The target is a DUF6894 domain-containing protein from Caulobacter.

Target sequence: MPRFHFEAQGSERFPDPEGVELRNLTAARREAARLAAALVRDYPEVFAEPRSWRMCILDDDGNTLEAQPFDALDLKPNANDD

Starting antibody Fv, numbered sequentially along each chain: VH: QVQLVQSGAEVKKPGSSVKVSCKASGGPISNLVISWVRQAPGQGLEWMGWIYRNRGKTNYAQKFQGRVIITADESSNTAYMELNSLKSEDTAVYYCAKIMLDLSGGRLNYLNNPLDIWGQGTMVTVSS VL: DIVLTQTPLSLPVSLGDQASISCRSSQSLLDSNGNNVLHWYLQKPGQSPKLLIYKNSNRDSGVPDRFSGSGSGTDFTLKISRVEAEDLGVYFCSQTLQNYPVTFGAGTKLELK

A model of the two together, with the target as the first chain:
């Protein structure tokens, strides 16, 4: 399975040197959303302004595949936009 | 981007104390683990201790235990290092630096991580 | 305390040369996850140290790919494939292994011949 790395970027950079093996990019998008939500929940003082933070999905070669603000990461479509 | 800006150079007499400030910008100091490192002229780097992000928990190098006090003030977003009973061998540039945080197992981790952002340094000269 | 021994202490080079700097630890720097807890910094004249490589092989953001770290356990090497003028200064290795005081190597001065 491909390996993906999830780096949080905002007022500072939180890299993910180990990464995690996931089936594909669709699975990586779900993991990015879960991770962002967990970080806001578990470290509210660090991520007090979630829209100022981005979750970056990188491949194992270090290429950035996607980068989305924490408040735009959602596994379920938001009815208000679409 | 987090930035660390330190107070200006100081000249001190032996037996006195110095308190160096380290002001954080780009994020609250309560989110940072701040370390202090010194460098005597023409010499290497010497770790003094650090203060953890929670409630001022500290860890000091044994050489400085009893002489150094590291604190942080959330209202001014500033960390401090106070070194007491100064001697001429305490003449050095004093740096503050933060520990890198990474994502390990879906959690923020500072263990085994480097100092990734450094202040500009504060020269402290101790002379009679 | 974990002692880090750097060699050489002074490394004269010409621009465009390859440079290698060694750091040897008095004990293994492998953590329980198999990571080598050894970092490299560059201190340019008149500046504070700047992180280059962390955990042996990870380049910090913005560090050119001509810098690379290798080794494991107790023996580590920093390589610069083609030295440029902005690479001149003093290089330090450092370890931050859990349950040990942070220590630094004595430094290697990279300077023009």
């Amino acid at each position: 399975m491909p390996r993906f790395h999830f780096e949080a970027q905002g007022s500072e950079r939180f890299p993910d040197p180990e990464g995690v093996e996931l089936r594909n990019l669709t699975a990586a998008r779900r993991e990015a959303a879960r991770l962002a939500a967990a970080l806001v929940r578990d470290y509210p003082e660090v991520f007090a302004e979630p829209r100022s933070w981005r979750m970056c999905i990188l491949d194992d070669d270090g290429n950035t595949l996607e980068a989305q603000p924490f408040d735009a990461l959602d596994l379920k479509p938001n009815a208000n936009d679409d | 981007q987090v930035q660390l800006v330190q107070s200006g150079a100081e000249v001190k007499k032996p037996g006195s104390s110095v308190k160096v400030s380290c002001k954080a910008s780009g994020g609250p100091i309560s989110n940072l683990v701040i370390s202090w490192v010194r460098q005597a002229p023409g010499q290497g780097l010497e770790w003094m201790g650090w203060i953890y992000r929670n409630r001022g928990k500290t860890n000091y190098a044994q050489k400085f235990q009893g002489r150094v006090i590291i604190t942080a003030d959330e209202s001014s977003n500033t960390a401090y290092m106070e070194l007491n009973s100064l001697k001429s061998e305490d003449t050095a540039v004093y740096y503050c630096a933060k520990i890198m945080l990474d994502l390990s197992g879906g959690r923020l981790n500072y263990l085994n991580n480097p100092l990734d952002i450094w202040g500009q340094g504060t020269m402290v000269t101790v002379s009679s | 305390d974990i002692v880090l021994t750097q060699t050489p202490l002074s490394l004269p080079v010409s621009l465009g040369d390859q440079a290698s700097i060694s750091c040897r630890s008095s004990q293994s720097l492998l953590d329980s996850n198999g990571n080598n807890v050894l970092h490299w910094y560059l201190q340019k004249p008149g500046q504070s140290p700047k992180l280059l490589i962390y955990k042996n092989s990870n380049r910090d953001s913005g560090v050119p790919d001509r810098f690379s770290g290798s080794g494991s356990g107790t023996d580590f090497t920093l390589k610069i494939s083609r030295v440029e003028a902005e690479d001149l200064g003093v290089y330090f290795c450092s370890q931050t292994l859990q349950n040990y005081p942070v220590t630094f190597g004595a430094g290697t001065k990279l300077e023009l011949k």

The structures and binding effects described here come from computation, not from measurement.

## Trial 1: heavy N31D/L108K

Heavy N31D/L108K was predicted to destabilize the complex severely, and the starting design remained the baseline. Heavy N31, in CDR-H1, had hydrogen-bonded to the backbone of target E45 and leaned on V46. Heavy L108, in CDR-H3, had nestled among target F14, L39, Y43, V46 and F47, with a backbone hydrogen bond to Y43. The variant could not be docked reliably. A lysine in that hydrophobic patch and an aspartate beside a glutamate were both plausible causes.

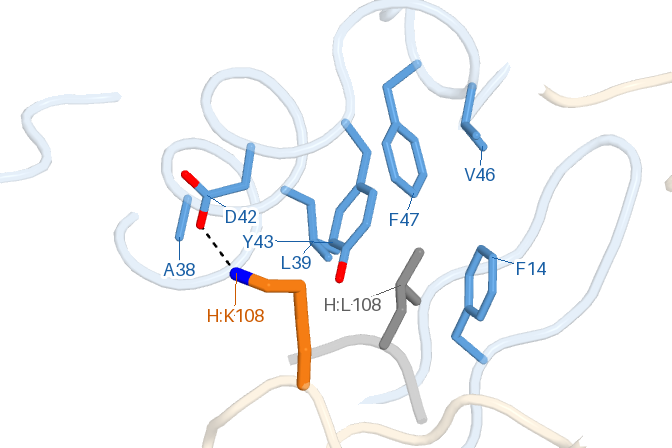
Heavy L108K beside target F14, L39, Y43, V46 and F47, with the old side chain gray, the new one orange and target residues blue. Dashes in these pictures mark polar contacts in a single prediction; the description keeps to bonds found in a majority of the models.

## Trial 2: heavy L108V

Heavy L108V scored far below the baseline and was discarded. Again no dependable pose emerged, although this substitution added no charge. Valine is shorter than leucine and branches nearer the backbone, so it probably could not fill the space among the target's aromatic rings. Hydrophobicity alone was not enough here.

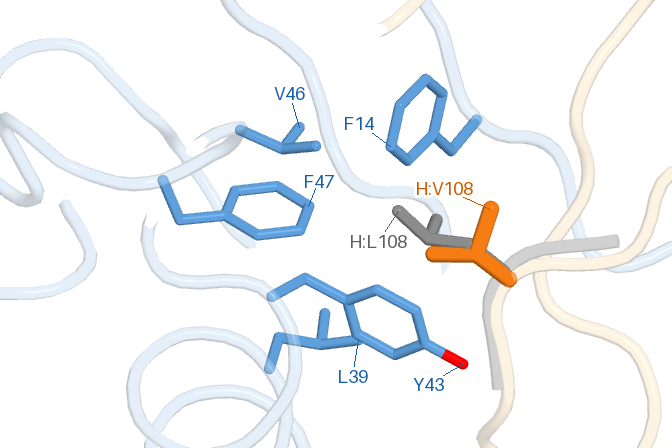
Heavy L108V with target F14, L39, Y43, V46 and F47.

## Trial 3: heavy L32W and light N33K

With heavy L32W and light N33K, predicted binding improved, and the pair entered the baseline. Heavy L32 had only grazed target E12, whereas tryptophan lay against it and formed a hydrogen bond. In CDR-L1, light K33 turned a marginal contact with target E18 into a salt bridge. Both suited this acidic loop, though their contributions could not be separated. The gain came despite heavy R53 losing its salt bridge to target E45 and heavy L108 slipping off V46.

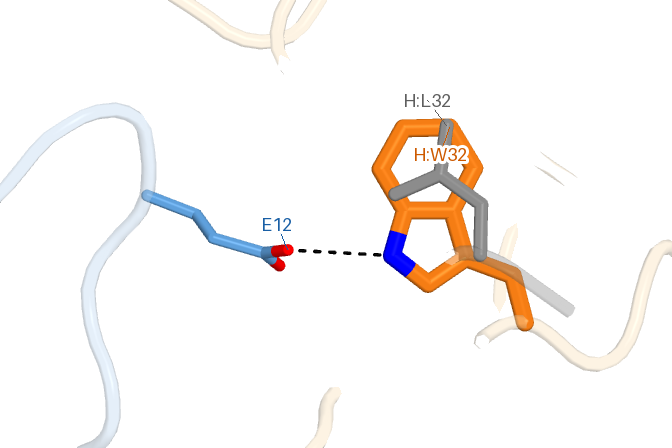
Heavy L32W next to target E12.

## Trial 4: heavy chain untouched, light N56V

Light N56V left predicted binding essentially unchanged and was not kept. Neither asparagine nor valine at this CDR-L2 position made lasting contact with the target, so the change in polarity probably had little to act on.

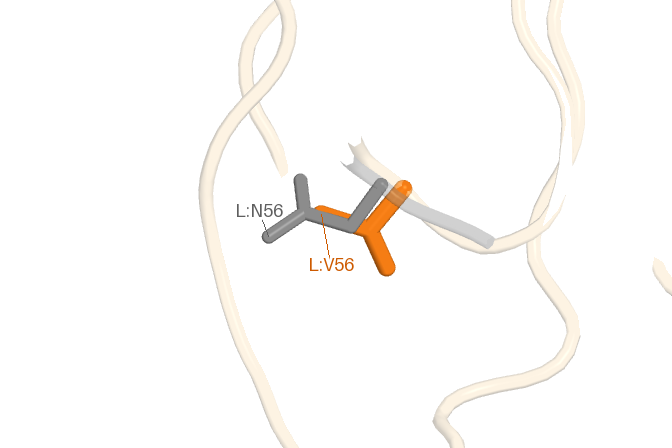
Light N56V, with no target residue near enough to draw.

## Trial 5: heavy L101F and light Y54D

Heavy L101F with light Y54D sharply reduced predicted binding, so the baseline stood. Heavy F101 met target F14, as leucine had. Light Y54, a framework residue, had rested on target P17, and aspartate gave up that contact. The pose shifted, and heavy W32 no longer lay against target E12. Since P17 is flanked by D16 and E18, charge repulsion was a possible cause, but neither substitution was tested alone.

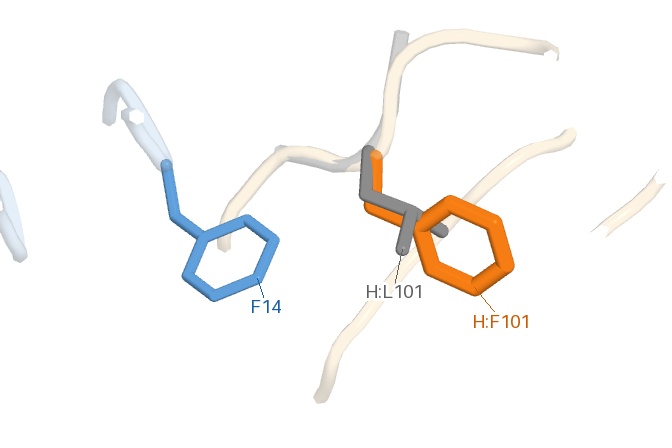
Heavy L101F against target F14.

## Trial 6: heavy L101F/D116E

Heavy L101F/D116E was predicted to stabilize the complex and became the baseline. Heavy F101 again contacted target F14, perhaps benefiting from ring-to-ring packing. Heavy D116 had made no steady contact, and the longer glutamate just reached target R13. Heavy N31 also recovered its hydrogen bond to the target E45 backbone, and heavy L108 returned to V46. Credit belonged to the pair, but phenylalanine was evidently tolerated, which pointed toward light Y54D as the problem in trial 5.

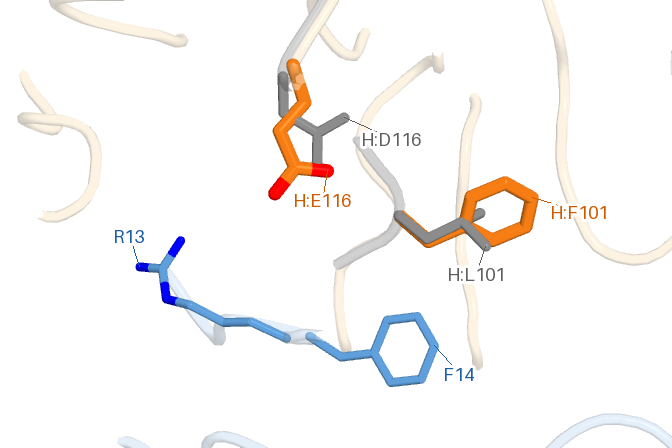
Heavy L101F/D116E with target R13 and F14.

## Trial 7: heavy N31Y/F101L

Heavy N31Y/F101L scored below the baseline and was dropped. In place of asparagine's bond to the target backbone, heavy Y31 spread over target Y43, E45 and V46 and hydrogen-bonded to E45. Heavy L101 still touched target F14, while heavy L108 traded V46 for L39. The broader contact did not bring a better prediction. Losing the ring at heavy 101 may have outweighed it, or the tyrosine may have disturbed nearby packing.

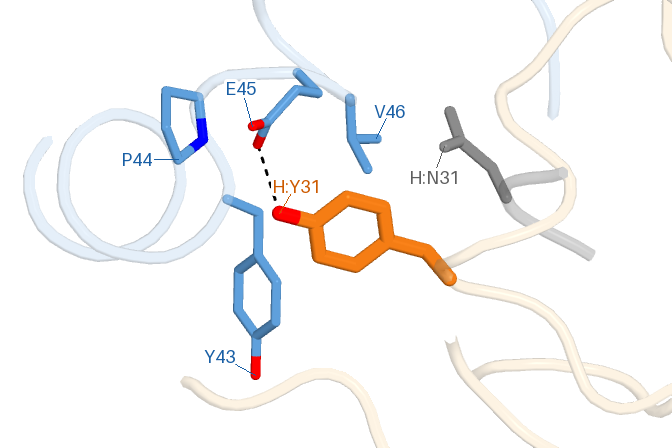
Heavy N31Y with target Y43, P44, E45 and V46.

## Trial 8: heavy N31Y/D102S

For heavy N31Y/D102S, predicted binding was about level with the baseline, which was retained. Heavy Y31 covered the same target residues, without the hydrogen bond. Heavy D102 had sat against target P15 and P17, which serine only brushed.

Around them, gains and losses seemed to balance. Heavy V2 formed a backbone hydrogen bond with target S11, heavy M100 reached P15, and heavy L103 moved from F14 to F6. Heavy W32 lost its packing on target E12, and heavy L108 left V46. Tyrosine at heavy 31 could thus be accommodated, hinting that the reversion to leucine had contributed to the drop in trial 7.

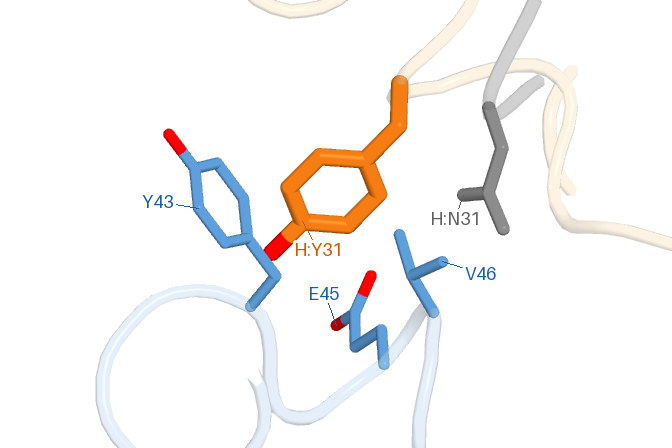
Heavy N31Y alongside target Y43, E45 and V46.

## Trial 9: heavy F101W/L103E

Predicted binding fell steeply with heavy F101W/L103E, and neither substitution was kept. Heavy F101 had contacted target F14, while heavy L103 had packed against F14 and L39 and made a backbone-to-backbone hydrogen bond with P15. No credible pose was found for the variant. Burying a carboxylate in that nonpolar site would be costly, although the larger tryptophan may also have crowded the loop.

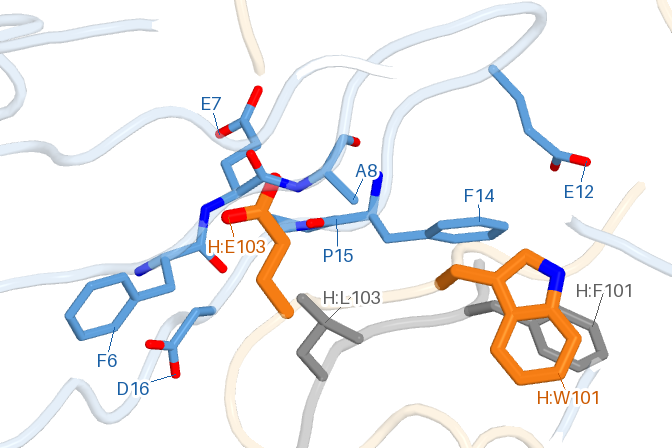
Heavy F101W/L103E laid onto the earlier design's pose, with target F6, E12, F14, P15 and D16 among the residues drawn.

## Trial 10: heavy N31K

Heavy N31K was predicted to destabilize the complex and was set aside. Lysine replaced the hydrogen bond to the target E45 backbone with packing and a salt bridge to the same residue, and heavy L108 shifted from target V46 to L39. The contacts did not readily explain the decline. An exposed salt bridge may simply have repaid too little of the cost of desolvating and ordering a lysine.

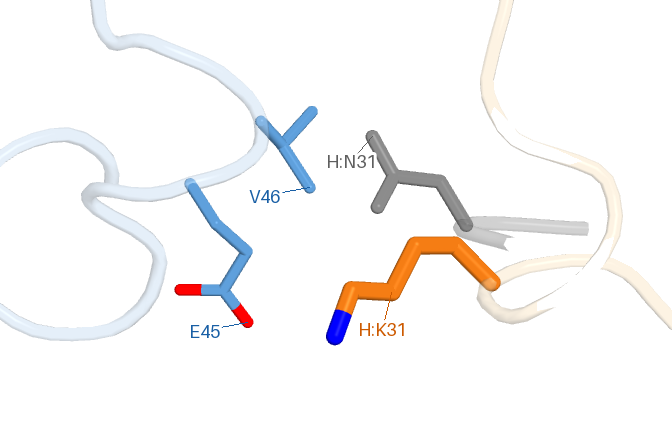
Heavy N31K near target E45 and V46.

## Trial 11: heavy L103H/R107P

Heavy L103H/R107P came out far below the baseline and went no further. Heavy L103 had been anchored at target F14, P15 and L39, whereas heavy R107 had only skimmed Y43. The variant had no trustworthy pose. Histidine put a polar ring in a hydrophobic site, and proline restricted the backbone just before heavy L108, so either could have unseated CDR-H3.

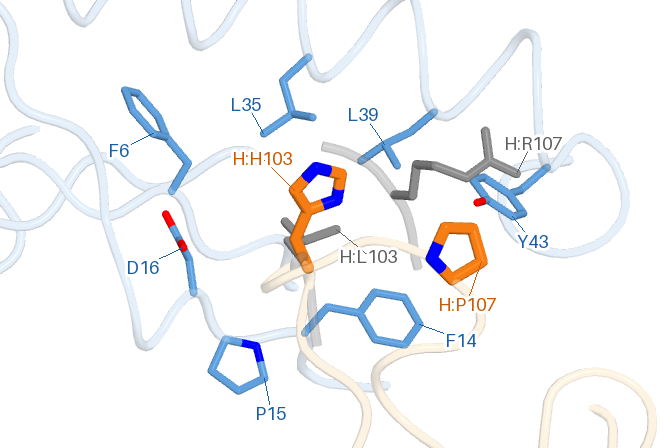
Heavy L103H/R107P laid onto the earlier design's pose, with target F6, F14, P15, L39 and Y43 among the residues drawn.

## Trial 12: heavy L108F

Heavy L108F greatly reduced predicted binding, leaving the baseline in place. Phenylalanine kept contact with target F14, Y43 and F47 and reached L39, but lost V46 and the backbone hydrogen bond to Y43. Heavy N31 also exchanged its bond to target E45 for packing on V46. The rigid ring may have fitted only by displacing the loop backbone. Together with valine's result, this suggested a site sensitive to shape.

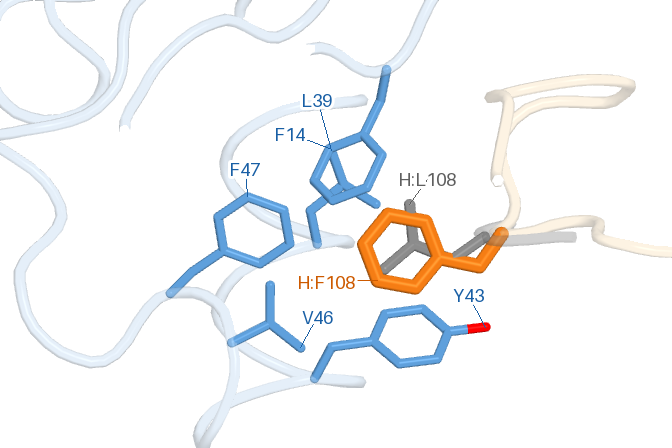
Heavy L108F among target F14, L39, Y43, V46 and F47.

## Trial 13: heavy E116Y and light Y54P

Heavy E116Y with light Y54P made no appreciable difference to predicted binding and was not adopted. Heavy Y116 remained at the fringe of target R13, and light P54 lost the contact with P17. Heavy W32 let go of target E12, and heavy N31 lost its bond to E45. Possibly in compensation, heavy P28, N31 and L108 gained packing on target E45, V46 and L39, respectively. Losing the light Y54 contact was therefore tolerable here, consistent with aspartate's charge having mattered in trial 5.

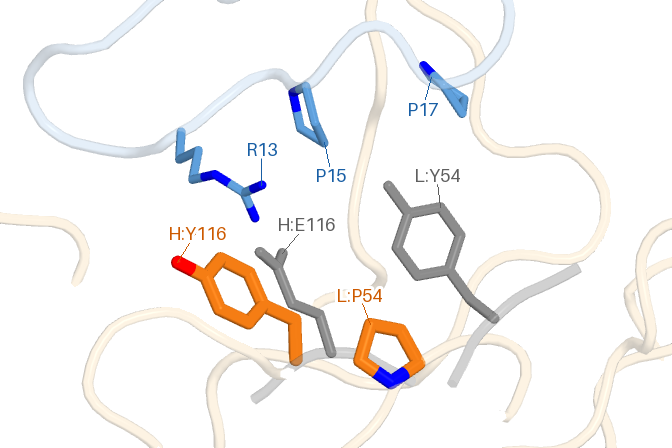
Light Y54P and heavy E116Y with target R13, P15 and P17.

## Trial 14: heavy D102Y/L103W

Heavy D102Y/L103W was predicted to destabilize the complex strongly, and the baseline held. Heavy D102 and L103 had lain along target F14, P15 and P17, with the leucine also reaching L39. With large aromatics at both positions, no convincing pose remained. Crowding that broke the backbone pairing with P15 seemed likely, though it could not be pinned on either substitution.

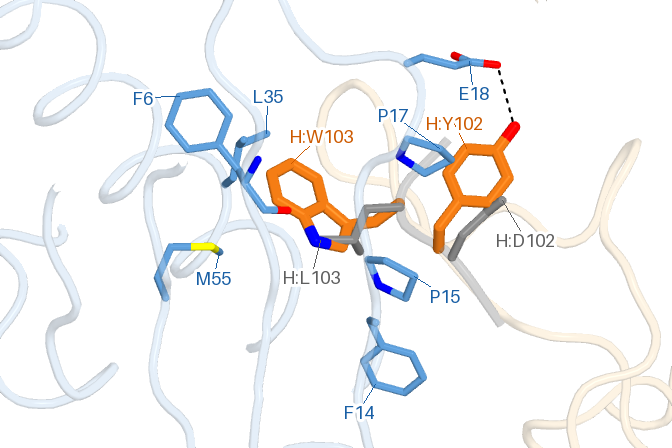
Heavy D102Y/L103W with target F6, F14, P15, P17, E18, L35 and M55.

## Trial 15: heavy W32R and light N35S

Predicted binding was reduced by heavy W32R with light N35S, and both were discarded. Tryptophan had packed against and hydrogen-bonded to target E12, but arginine made no steady contact despite its complementary charge. Light 35 had no stable target contact as either asparagine or serine, and heavy N31 lost its bond to target E45. These losses may have contributed, although similar ones had been absorbed in trial 13.

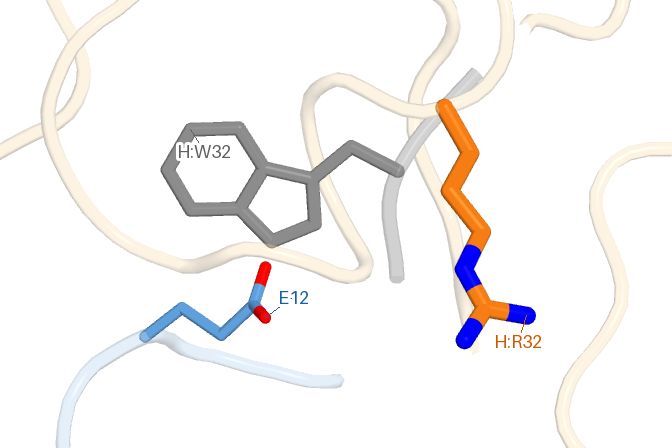
Heavy W32R beside target E12.

## Trial 16: heavy D102T

Heavy D102T scored above the baseline and was carried forward. Threonine preserved the packing on target P15 and P17 while removing a negative charge near D16 and E18. Its methyl group may also have suited the proline rings better than serine had. Heavy M100 gained contact with target P15, and heavy L103 left F14 for the strand residues F6 and M55, while heavy L108 lost V46. The substitution was made alone, so the gain was its own, perhaps partly through reseating its neighbours.

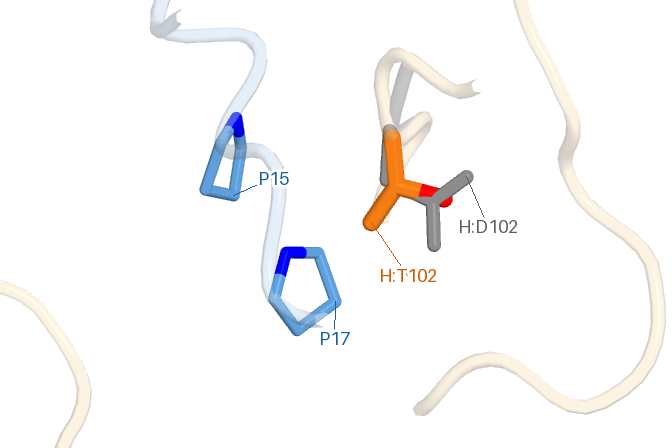
Heavy D102T against target P15 and P17.

## Trial 17: heavy T102M/L108Y

With heavy T102M/L108Y, predicted binding was greatly reduced, and the baseline was kept. Methionine still lay on target P15 and P17. Tyrosine contacted target L35, L39 and Y43 but lost F14, F47 and the backbone bond to Y43. The pose shifted, separating heavy M100 from target P15 and heavy L103 from F6, and breaking a salt bridge between heavy R107 and target D42. New contacts from heavy N31, F101 and L103 did not compensate. Given trial 12, the aromatic at heavy 108 was the likelier cause.

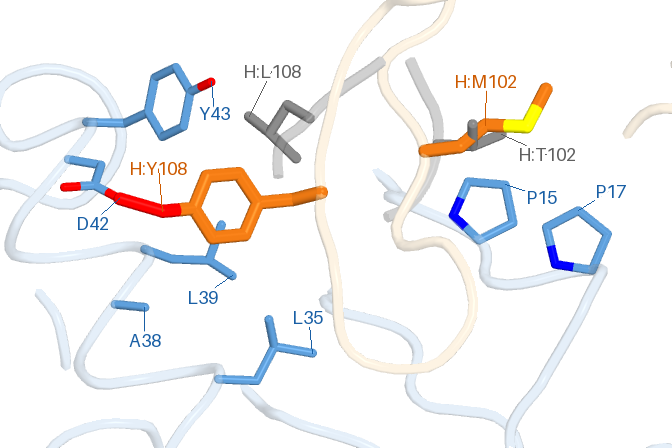
Heavy T102M/L108Y with target P15, P17, L35, L39, D42 and Y43 among the residues drawn.

## The final design

The best design, from trial 16, carried heavy L32W/L101F/D102T/D116E and light N33K. It scored far above the start, with a confidently modelled interface.

Final sequence: VH: QVQLVQSGAEVKKPGSSVKVSCKASGGPISNWVISWVRQAPGQGLEWMGWIYRNRGKTNYAQKFQGRVIITADESSNTAYMELNSLKSEDTAVYYCAKIMFTLSGGRLNYLNNPLEIWGQGTMVTVSS VL: DIVLTQTPLSLPVSLGDQASISCRSSQSLLDSKGNNVLHWYLQKPGQSPKLLIYKNSNRDSGVPDRFSGSGSGTDFTLKISRVEAEDLGVYFCSQTLQNYPVTFGAGTKLELK

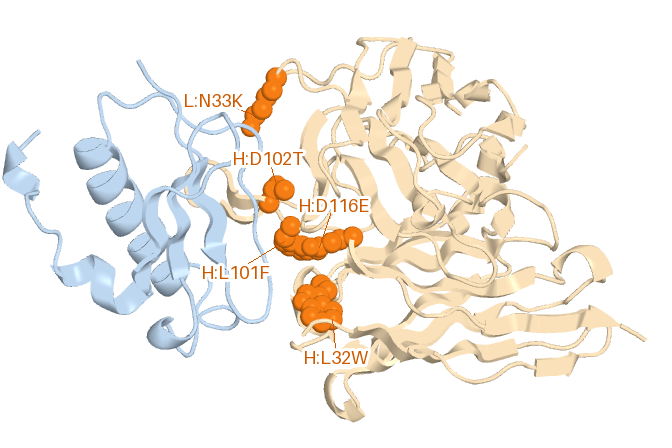
The final complex, with the target pale blue, the binder pale orange and side chains that differ from the start as orange spheres.

## What this target wants

The predictions favored a closely fitted CDR-H3 with leucine at heavy 103 and 108. Heavy L103 packed against target F6, L39 and M55, and heavy L108 against F14, L39, Y43 and F47, with backbone hydrogen bonds to P15 and Y43, respectively. Every variant altering either leucine fared far worse, although only heavy 108 was changed alone. Between and beside them, the favored residues were a small, neutral threonine at heavy 102 over target P15 and P17 and, less certainly, phenylalanine at heavy 101 against F14.

Around this core, the best model paired heavy W32 and K98 with target E12, light K33 and N35 with E18, heavy R107 with D42, and light D60 with R13. Most of these were not tested individually, and complementary charge was no guarantee, as heavy N31K showed. The predictions argued against charge, extra bulk or a shorter side chain in the leucine sites, and probably against acidic residues near the target's D16 to E18 stretch.